# Reviewing a minibinder against a Triticinae ubiquitin-like domain

The site poses a mixed chemical problem: a binder must cover hydrophobic side chains on the target's β-strands while accommodating the polar groups and exposed backbone of the loops around them. The target is a ubiquitin-like domain-containing protein from Triticinae, and the binder is an 89-residue minibinder. All structures and outcomes here are computed predictions, unverified by experiment.

Target sequence: AQPSAQPQTYLDLAPTTAKPPPRNQSPSRRPLHKNRSRSMKIHVRLLNNTAHDLEVEGSDTIGSVKAKIMEKEGVPPQQQLLFFADEGLEDARTLADHGIEDGASVCLIAINMQG

Starting design: LNLNYMFNMKEIQRVLYKLYKAMPSRMSLVDFQRFVEKLKKKPKSGVYTAKELFRKLVDSFLDLFPDASREELEDFIRKLRKVMEEVEQ

Structure prediction before any mutation:
């Protein structure tokens, strides 16, 4: 006689569940989506210890980021040097082109060229 | 390099980006920021001729690195001249 397979006790055990989880897909459900999912924040730091958060998108060009900085700081874009990971950021490229993601910190050096 | 060429702010920005890139291991970003900050007192005109910009940047280098060797200074000067020529283009 061929005893069959052992029973399938698939219940409860699995659990240990332990928690694995998740892939992190957190819940997200919060409805509505305002779709801010494409929006992200970056931290603009000046070397005098001030910092500002900007709400941006990866598709924003560096020039547009400089314009947002001008609105907050009053520094014209041509007086702004922005760096990420020790590289200068080019105005015509986007944040995504420079690999800048949510939460990144960029450094601002302002050239104060008052006459 | 035309020493009478007038560099406006956008052109100065380009010089500074290119200069930083040309000095790969000599200046940290902190050093570079301090270097740039010495440009903050500018002529009233708000622009520099190439001669003035060159001299101001060389002076800034010497102030930031008073112990720099002559070889380091000469290397800086060569890079600065090249970068300014590229921007004047």
């Amino acid at each position: 006689a061929q005893p069959s397979a052992q029973p399938q006790t698939y219940l409860d055990l699995a659990p240990t569940t332990a928690k694995p989880p998740p892939r992190n897909q957190s819940p997200s459900r919060r409805p509505l989506h305002k779709n801010r999912s494409r929006s992200m924040k970056i931290h603009v730091r000046l070397l005098n210890n001030t910092a500002h958060d900007l709400e941006v998108e990866g598709s924003d060009t560096i020039g547009s980021v400089k314009a947002k900085i001008m609105e907050k700081e009053g520094v014209p874009p041509q007086q702004q040097l922005l760096f990420f990971a020790d590289e200068g950021l080019e105005d015509a490229r986007t944040l995504a082109d420079h690999g800048i993601e949510d939460g990144a910190s960029v450094c601002l050096i302002a050239i104060n060229m008052q006459g | 390099l035309n020493l009478n060429y007038m560099f406006n702010m956008k052109e100065i920005q380009r010089v500074l980006y290119k200069l930083y890139k040309a000095m790969p291991s000599r200046m940290s970003l902190v050093d570079f920021q301090r270097f740039v900050e010495k440009l903050k007192k500018k002529p009233k005109s708000g622009v520099y001729t190439a001669k003035e910009l060159f001299r101001k940047l060389v002076d800034s280098f010497l102030d930031l690195f008073p112990d720099a060797s002559r070889e380091e200074l000469e290397d800086f000067i060569r890079k600065l001249r090249k970068v300014m020529e590229e921007v004047e283009q």

The starting design meets the target mainly through two helices. On binder helix 1, M9, Q13, L16, Y17 and Y20 lie along a surface that includes target Q78, L81 and F83. On binder helix 2, L29, F32, Q33 and V36 cover target L47, F83, C107, I109 and I111. Each variant is made from the best design so far and compared with it.

## 1. V30L

Predicted affinity for the target after V30L is about the same. Binder V30, on helix 2, only grazes target L47, and the longer leucine does no more. Small shifts appear elsewhere: binder K10 and L29 pick up target Q78 and I109, respectively, while binder K42 leaves target M113. Position 30 seems too peripheral for extra hydrophobic bulk to matter, and the starting design stays.

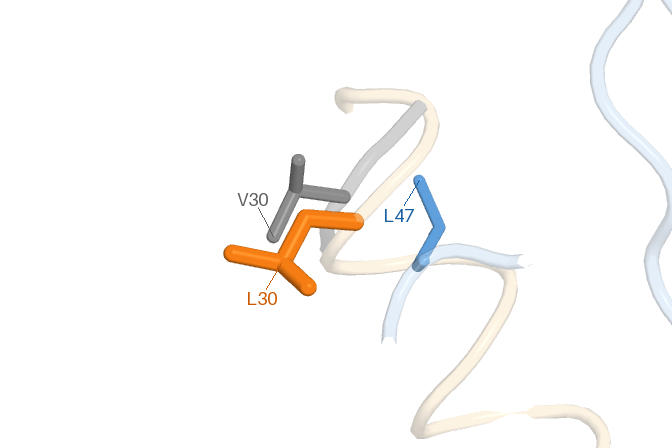
V30L beside target L47, with the old side chain in gray, the new one in orange and the target in blue. The close-ups each come from a single predicted structure, whose polar contacts are dashed; the text goes by what most predictions agree on, which may be fewer bonds.

## 2. Y17Q+Q33Y

Y17Q+Q33Y is predicted to make the binder less sticky toward the target. Binder Y17, on helix 1, lies against target L81, F83 and G88 and hydrogen-bonds to K66 and the L82 backbone. Binder Q33, on helix 2, rests on target L47 and I109. Neither replacement can be placed reliably. Removing a ring at 17 or crowding one in at 33 could be responsible, and the pair is dropped.

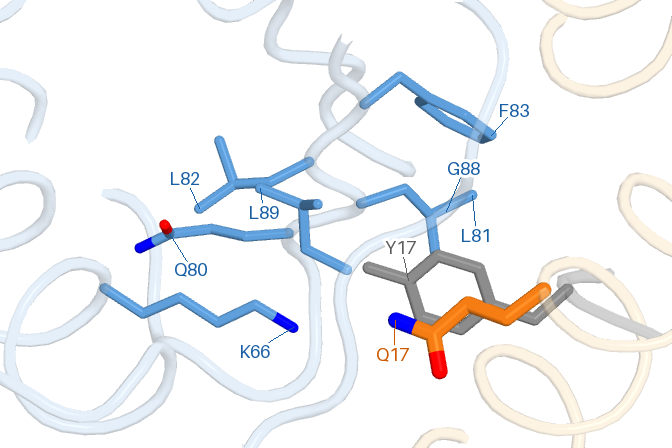
Y17Q with target K66, L81, L82, F83 and G88.

## 3. L29Q+L39I

The computed effect of L29Q+L39I on binding is negative. Both positions are on binder helix 2, where L29 sits against target F83 and C107, and L39 only brushes target N112 and M113. The model leaves the placement of both new side chains uncertain. A polar amide is a plausible mismatch for the nonpolar surface under position 29, though L39I may share the blame. Neither mutation is kept.

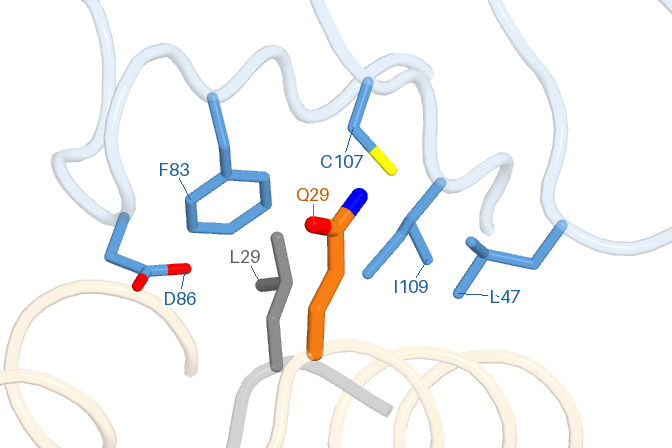
L29Q, with the variant laid onto the earlier design's pose, near target F83, C107 and I109.

## 4. V30P

In the V30P variant, the binder's modelled hold on the target is essentially unchanged. Proline settles against target L47 and binder K41 reaches target Q114, but binder V36 and K42 lose target I109 and M113, respectively. Proline often disturbs a helix, yet here the gains and losses appear to balance. V30 stays.

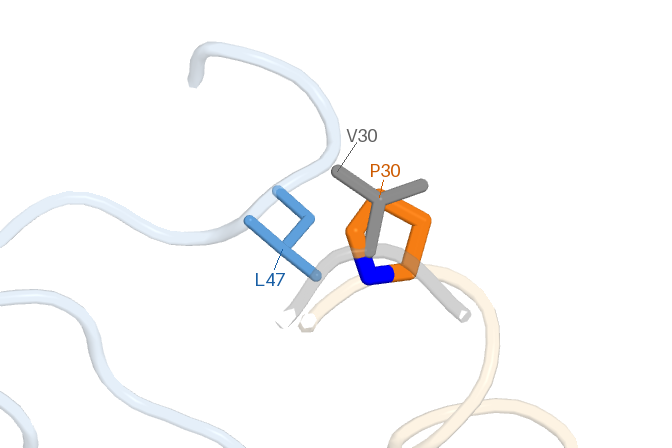
V30P beside target L47.

## 5. K10A

Expected affinity after K10A is much as before. Binder K10, on helix 1, only skims target Q78, and alanine makes no lasting contact. Binder V36 also slips off target I109, without evident cost. The lysine seems to contribute little, and the starting design remains the best design so far.

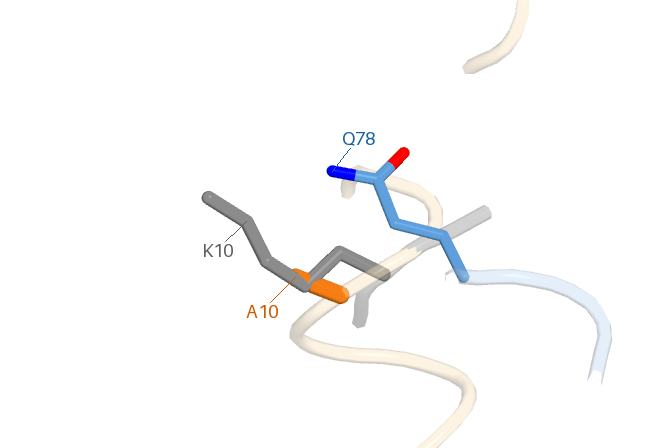
K10A beside target Q78.

## 6. Q33A+P43M

Q33A+P43M renders the binder far stickier toward the target in the prediction. Binder A33 still contacts target L47 and I109, now without a polar amide against these aliphatic side chains. In a binder loop, P43 has no stable partner, whereas M43 lies against target M113.

Elsewhere, binder L29 gains target I109, binder F32 gains target L81, and binder Y20 hydrogen-bonds to the target D86 backbone. Binder Q13 and K42 give up target L81 and M113, respectively. Alanine may let helix 2 seat more closely while methionine extends the hydrophobic interface, but their shares cannot be separated. Both are carried forward.

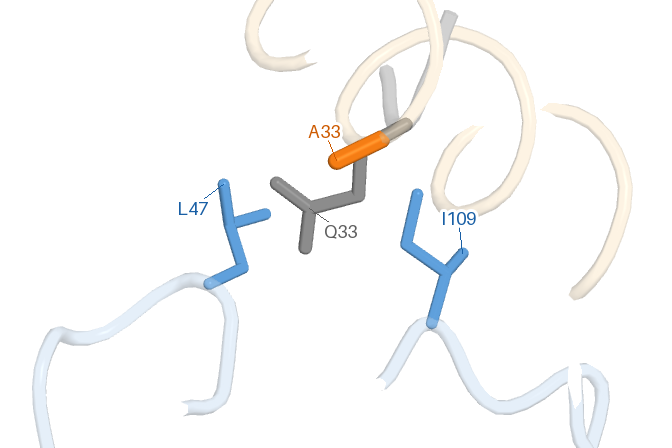
Q33A with target L47 and I109.

## 7. P24K

The predicted effect of P24K on binding is positive. Binder P24, on helix 1, makes no consistent contact, while lysine reaches the backbone of target D86 and hydrogen-bonds to it. Binder Y20 gives up its own bond to that backbone, and binder F32 leaves target L81. A flexible, positive side chain plausibly suits the acidic loop holding target D86 and E87, and removing proline may also ease the helix. K24 joins the best design so far.

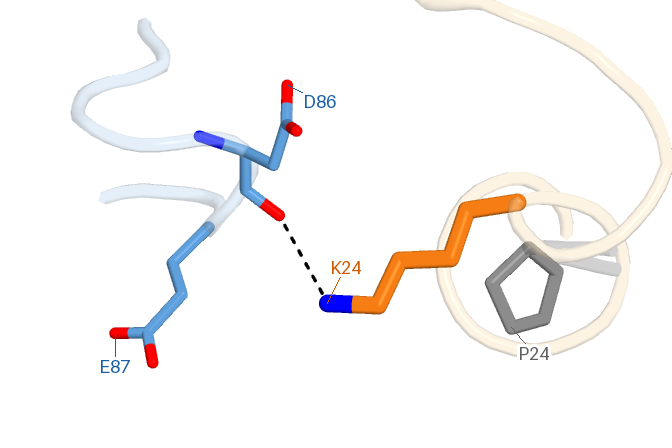
P24K with target D86 and E87.

## 8. A33V

In the A33V variant, the binder's computed hold on the target is far weaker. Valine touches target L47 and I109 just as alanine does, but binder L29 loses target I109. New contacts from binder Y20 to target D86, and a salt bridge from binder K24 to target E87, do not compensate. The likely explanation is that the space is too tight for a β-branched side chain, which also favors helices less. A33 stays.

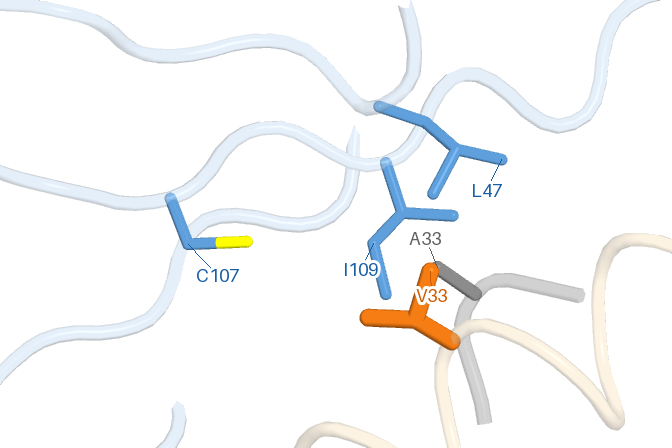
A33V with target L47, C107 and I109.

## 9. Y17T

Modelled affinity after Y17T is greatly reduced. In the best design so far, binder Y17 spreads its ring over target L81, F83 and G88, and hydrogen-bonds to K66 and the backbone of L82 and L89. Threonine keeps only the G88 contact. Binder Q13 picks up target K66 and L81, and binder Y20 picks up target D86, without making up the loss. Threonine has a hydroxyl too, but appears too short to deliver it or to cover the strand. Y17 is retained.

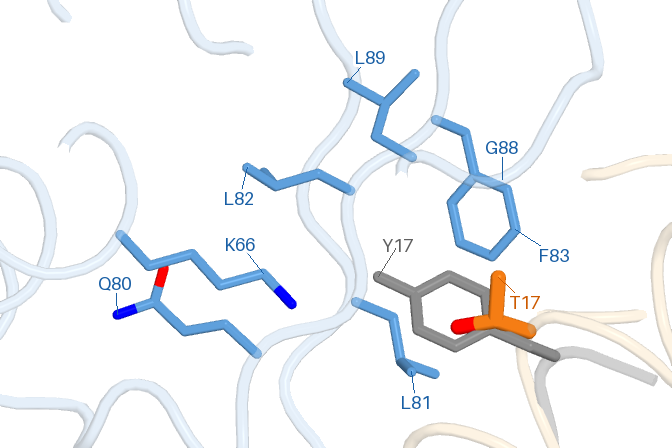
Y17T with target K66, L81, L82, F83, G88 and L89.

## 10. V30A+V36M

V30A+V36M is expected to leave the binder far less sticky toward the target. Binder A30 grazes target L47 as valine does. On helix 2, M36 keeps valine's contacts with target I109 and I111 and extends to L81, which binder F32 also gains. However, binder L16 loses target L81, binder M9 loses target Q79, and binder K40 loses its hydrogen bond to target N112.

Methionine may be wedging its neighbors away. The earlier tolerance at position 30 points toward V36M, although this variant does not isolate it. Both mutations are set aside.

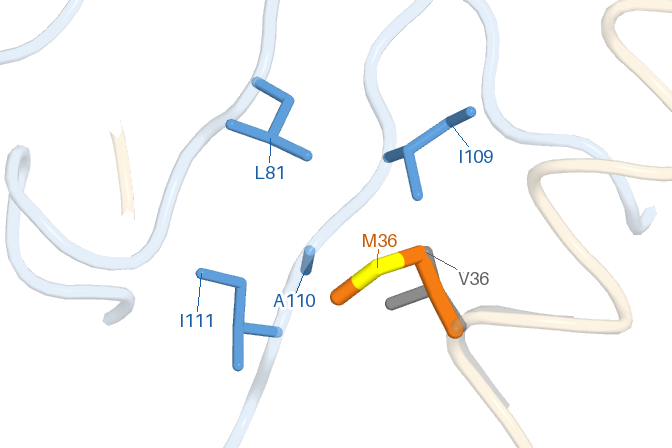
V36M with target L81, I109, A110 and I111.

## 11. V36F

The modelled effect of V36F on binding is strongly negative. Binder V36 fits against target I109 and I111, whereas phenylalanine has no dependable placement, so its contacts cannot explain the result. A rigid ring probably exceeds the room over these isoleucines, which would agree with the methionine variant. V36 stays.

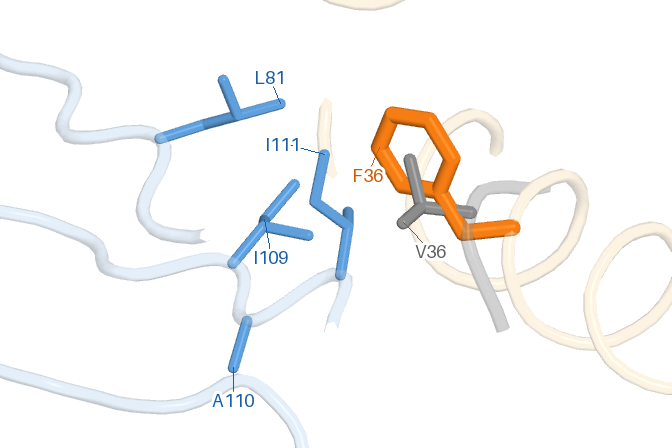
V36F with target L81, I109, A110 and I111.

## 12. Y17L

In the Y17L variant, the binder's predicted grip is much weaker. Leucine preserves packing against target L81 and F83 but loses G88 and the hydrogen bonds to K66, L82 and L89. Binder Q13 gains target L81, while binder K40 loses its bond to target N112. Together with Y17T, this suggests that neither a hydrophobe nor a short hydroxyl is enough, and that the site needs tyrosine's combination of flat ring and distant polar tip. Y17L is dropped.

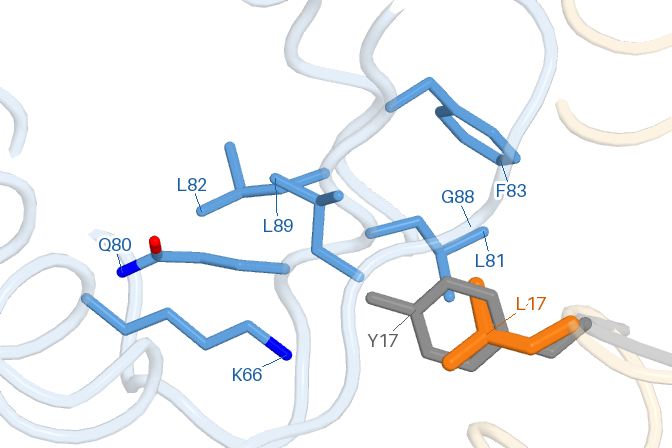
Y17L with target K66, L81, L82, F83, G88 and L89.

## 13. Q13H+Y17W

Computed affinity after Q13H+Y17W falls sharply. Binder Q13, on helix 1, rests on target Q78 and hydrogen-bonds to the backbone of P77, Q78 and Q80, a helical turn from binder Y17 and its own network. Neither new ring is positioned with confidence. Histidine may miss the amide's geometry, and tryptophan is bulkier than tyrosine and lacks its hydroxyl. Either could account for the decline, and neither is kept.

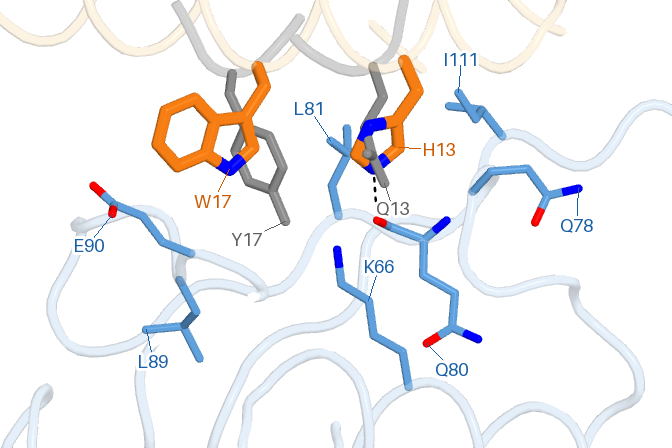
Q13H+Y17W with target K66, Q78, Q80, L81 and L89.

## 14. Q13R

Q13R makes the binder less sticky toward the target in the model. Arginine keeps the bond to the target P77 backbone, lies against Q78 and L81, and forms a salt bridge with D91. It loses the backbone bonds to target Q78 and Q80, however, and brings its positive charge close to K66. Those costs seem to outweigh the salt bridge, so Q13 stays.

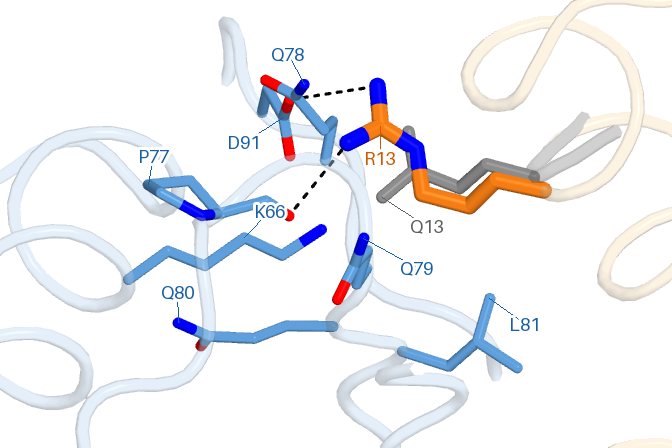
Q13R with target K66, P77, Q78, Q80, L81 and D91.

## 15. Y20E

The expected effect of Y20E on binding is strongly negative. Binder Y20, on helix 1, leans on target F83. Glutamate still touches that ring, but binder L29 loses target I109 and binder K40 loses its bond to target N112. A carboxylate is probably a poor cover for phenylalanine, and nearby target D86 may repel it. Y20 is retained.

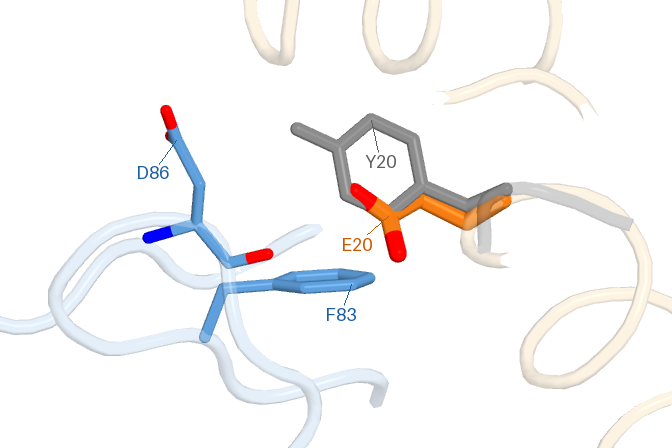
Y20E with target F83 and D86.

## 16. K40N

In the K40N variant, the binder's hold on the target is predicted to be stronger. Binder K40, on helix 2, touches target I111 and hydrogen-bonds to N112. Asparagine packs against both and hydrogen-bonds to the backbone of target A110 and N112. Its short amide can both donate and accept, which likely suits this exposed backbone.

Binder M43 also gains a main-chain hydrogen bond with target Q114, and binder K24 gains a salt bridge with target E87, while binder V36 leaves target I111. N40 is carried forward.

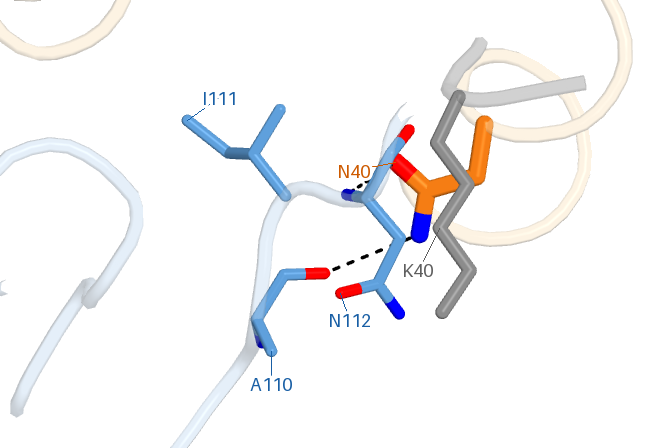
K40N with target A110, I111 and N112.

## 17. Y48V

Predicted affinity after Y48V is about the same. Binder Y48, in a loop, touches target M113 in the starting design, but has no persistent contact in the best design so far. Valine has none either, which fits the neutral result. Y48 stays.

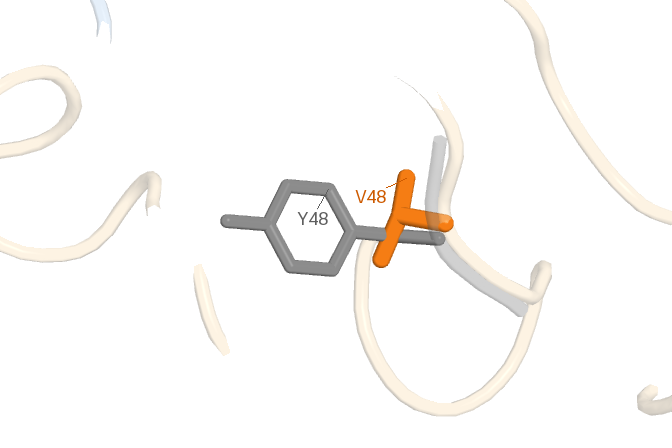
Y48V, with no target residue close enough to be drawn.

## The final design

The best design overall carries P24K+Q33A+K40N+P43M. It is predicted to bind far better than the starting design, and its interface is modelled with confidence.

Final sequence: LNLNYMFNMKEIQRVLYKLYKAMKSRMSLVDFARFVEKLNKKMKSGVYTAKELFRKLVDSFLDLFPDASREELEDFIRKLRKVMEEVEQ

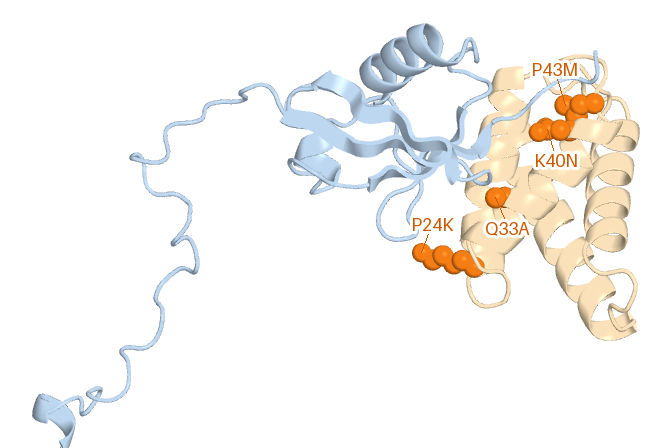
The whole final complex, with the target in pale blue, the binder in pale orange and the side chains that differ from the start as orange spheres.

## What this target wants from a binder

The predictions favor a closely fitted hydrophobic center bordered by hydrogen bonds to the target's backbone. On binder helix 1, they favor tyrosine at 17, covering target L81 and F83 while reaching K66, and glutamine at 13 for the backbone from target P77 to Q80. Binder M9, L16 and Y20 supply the surrounding packing, and lysine at 24 suits the acidic loop at target D86 and E87.

On binder helix 2, L29 and F32 cover target F83, with compact side chains preferred over target I109: alanine at 33 and valine at 36. Asparagine at 40 suits the backbone of target A110 and N112. In the following binder loop, M43 meets target M113, though its benefit is seen only together with A33. Binder positions 10, 30 and 48 tolerate the single mutations tried.

The predictions argue against added bulk at binder positions 33 and 36, replacing the tyrosine at 17, a positive charge at 13, an acid at 20 and, less certainly, a polar residue at 29.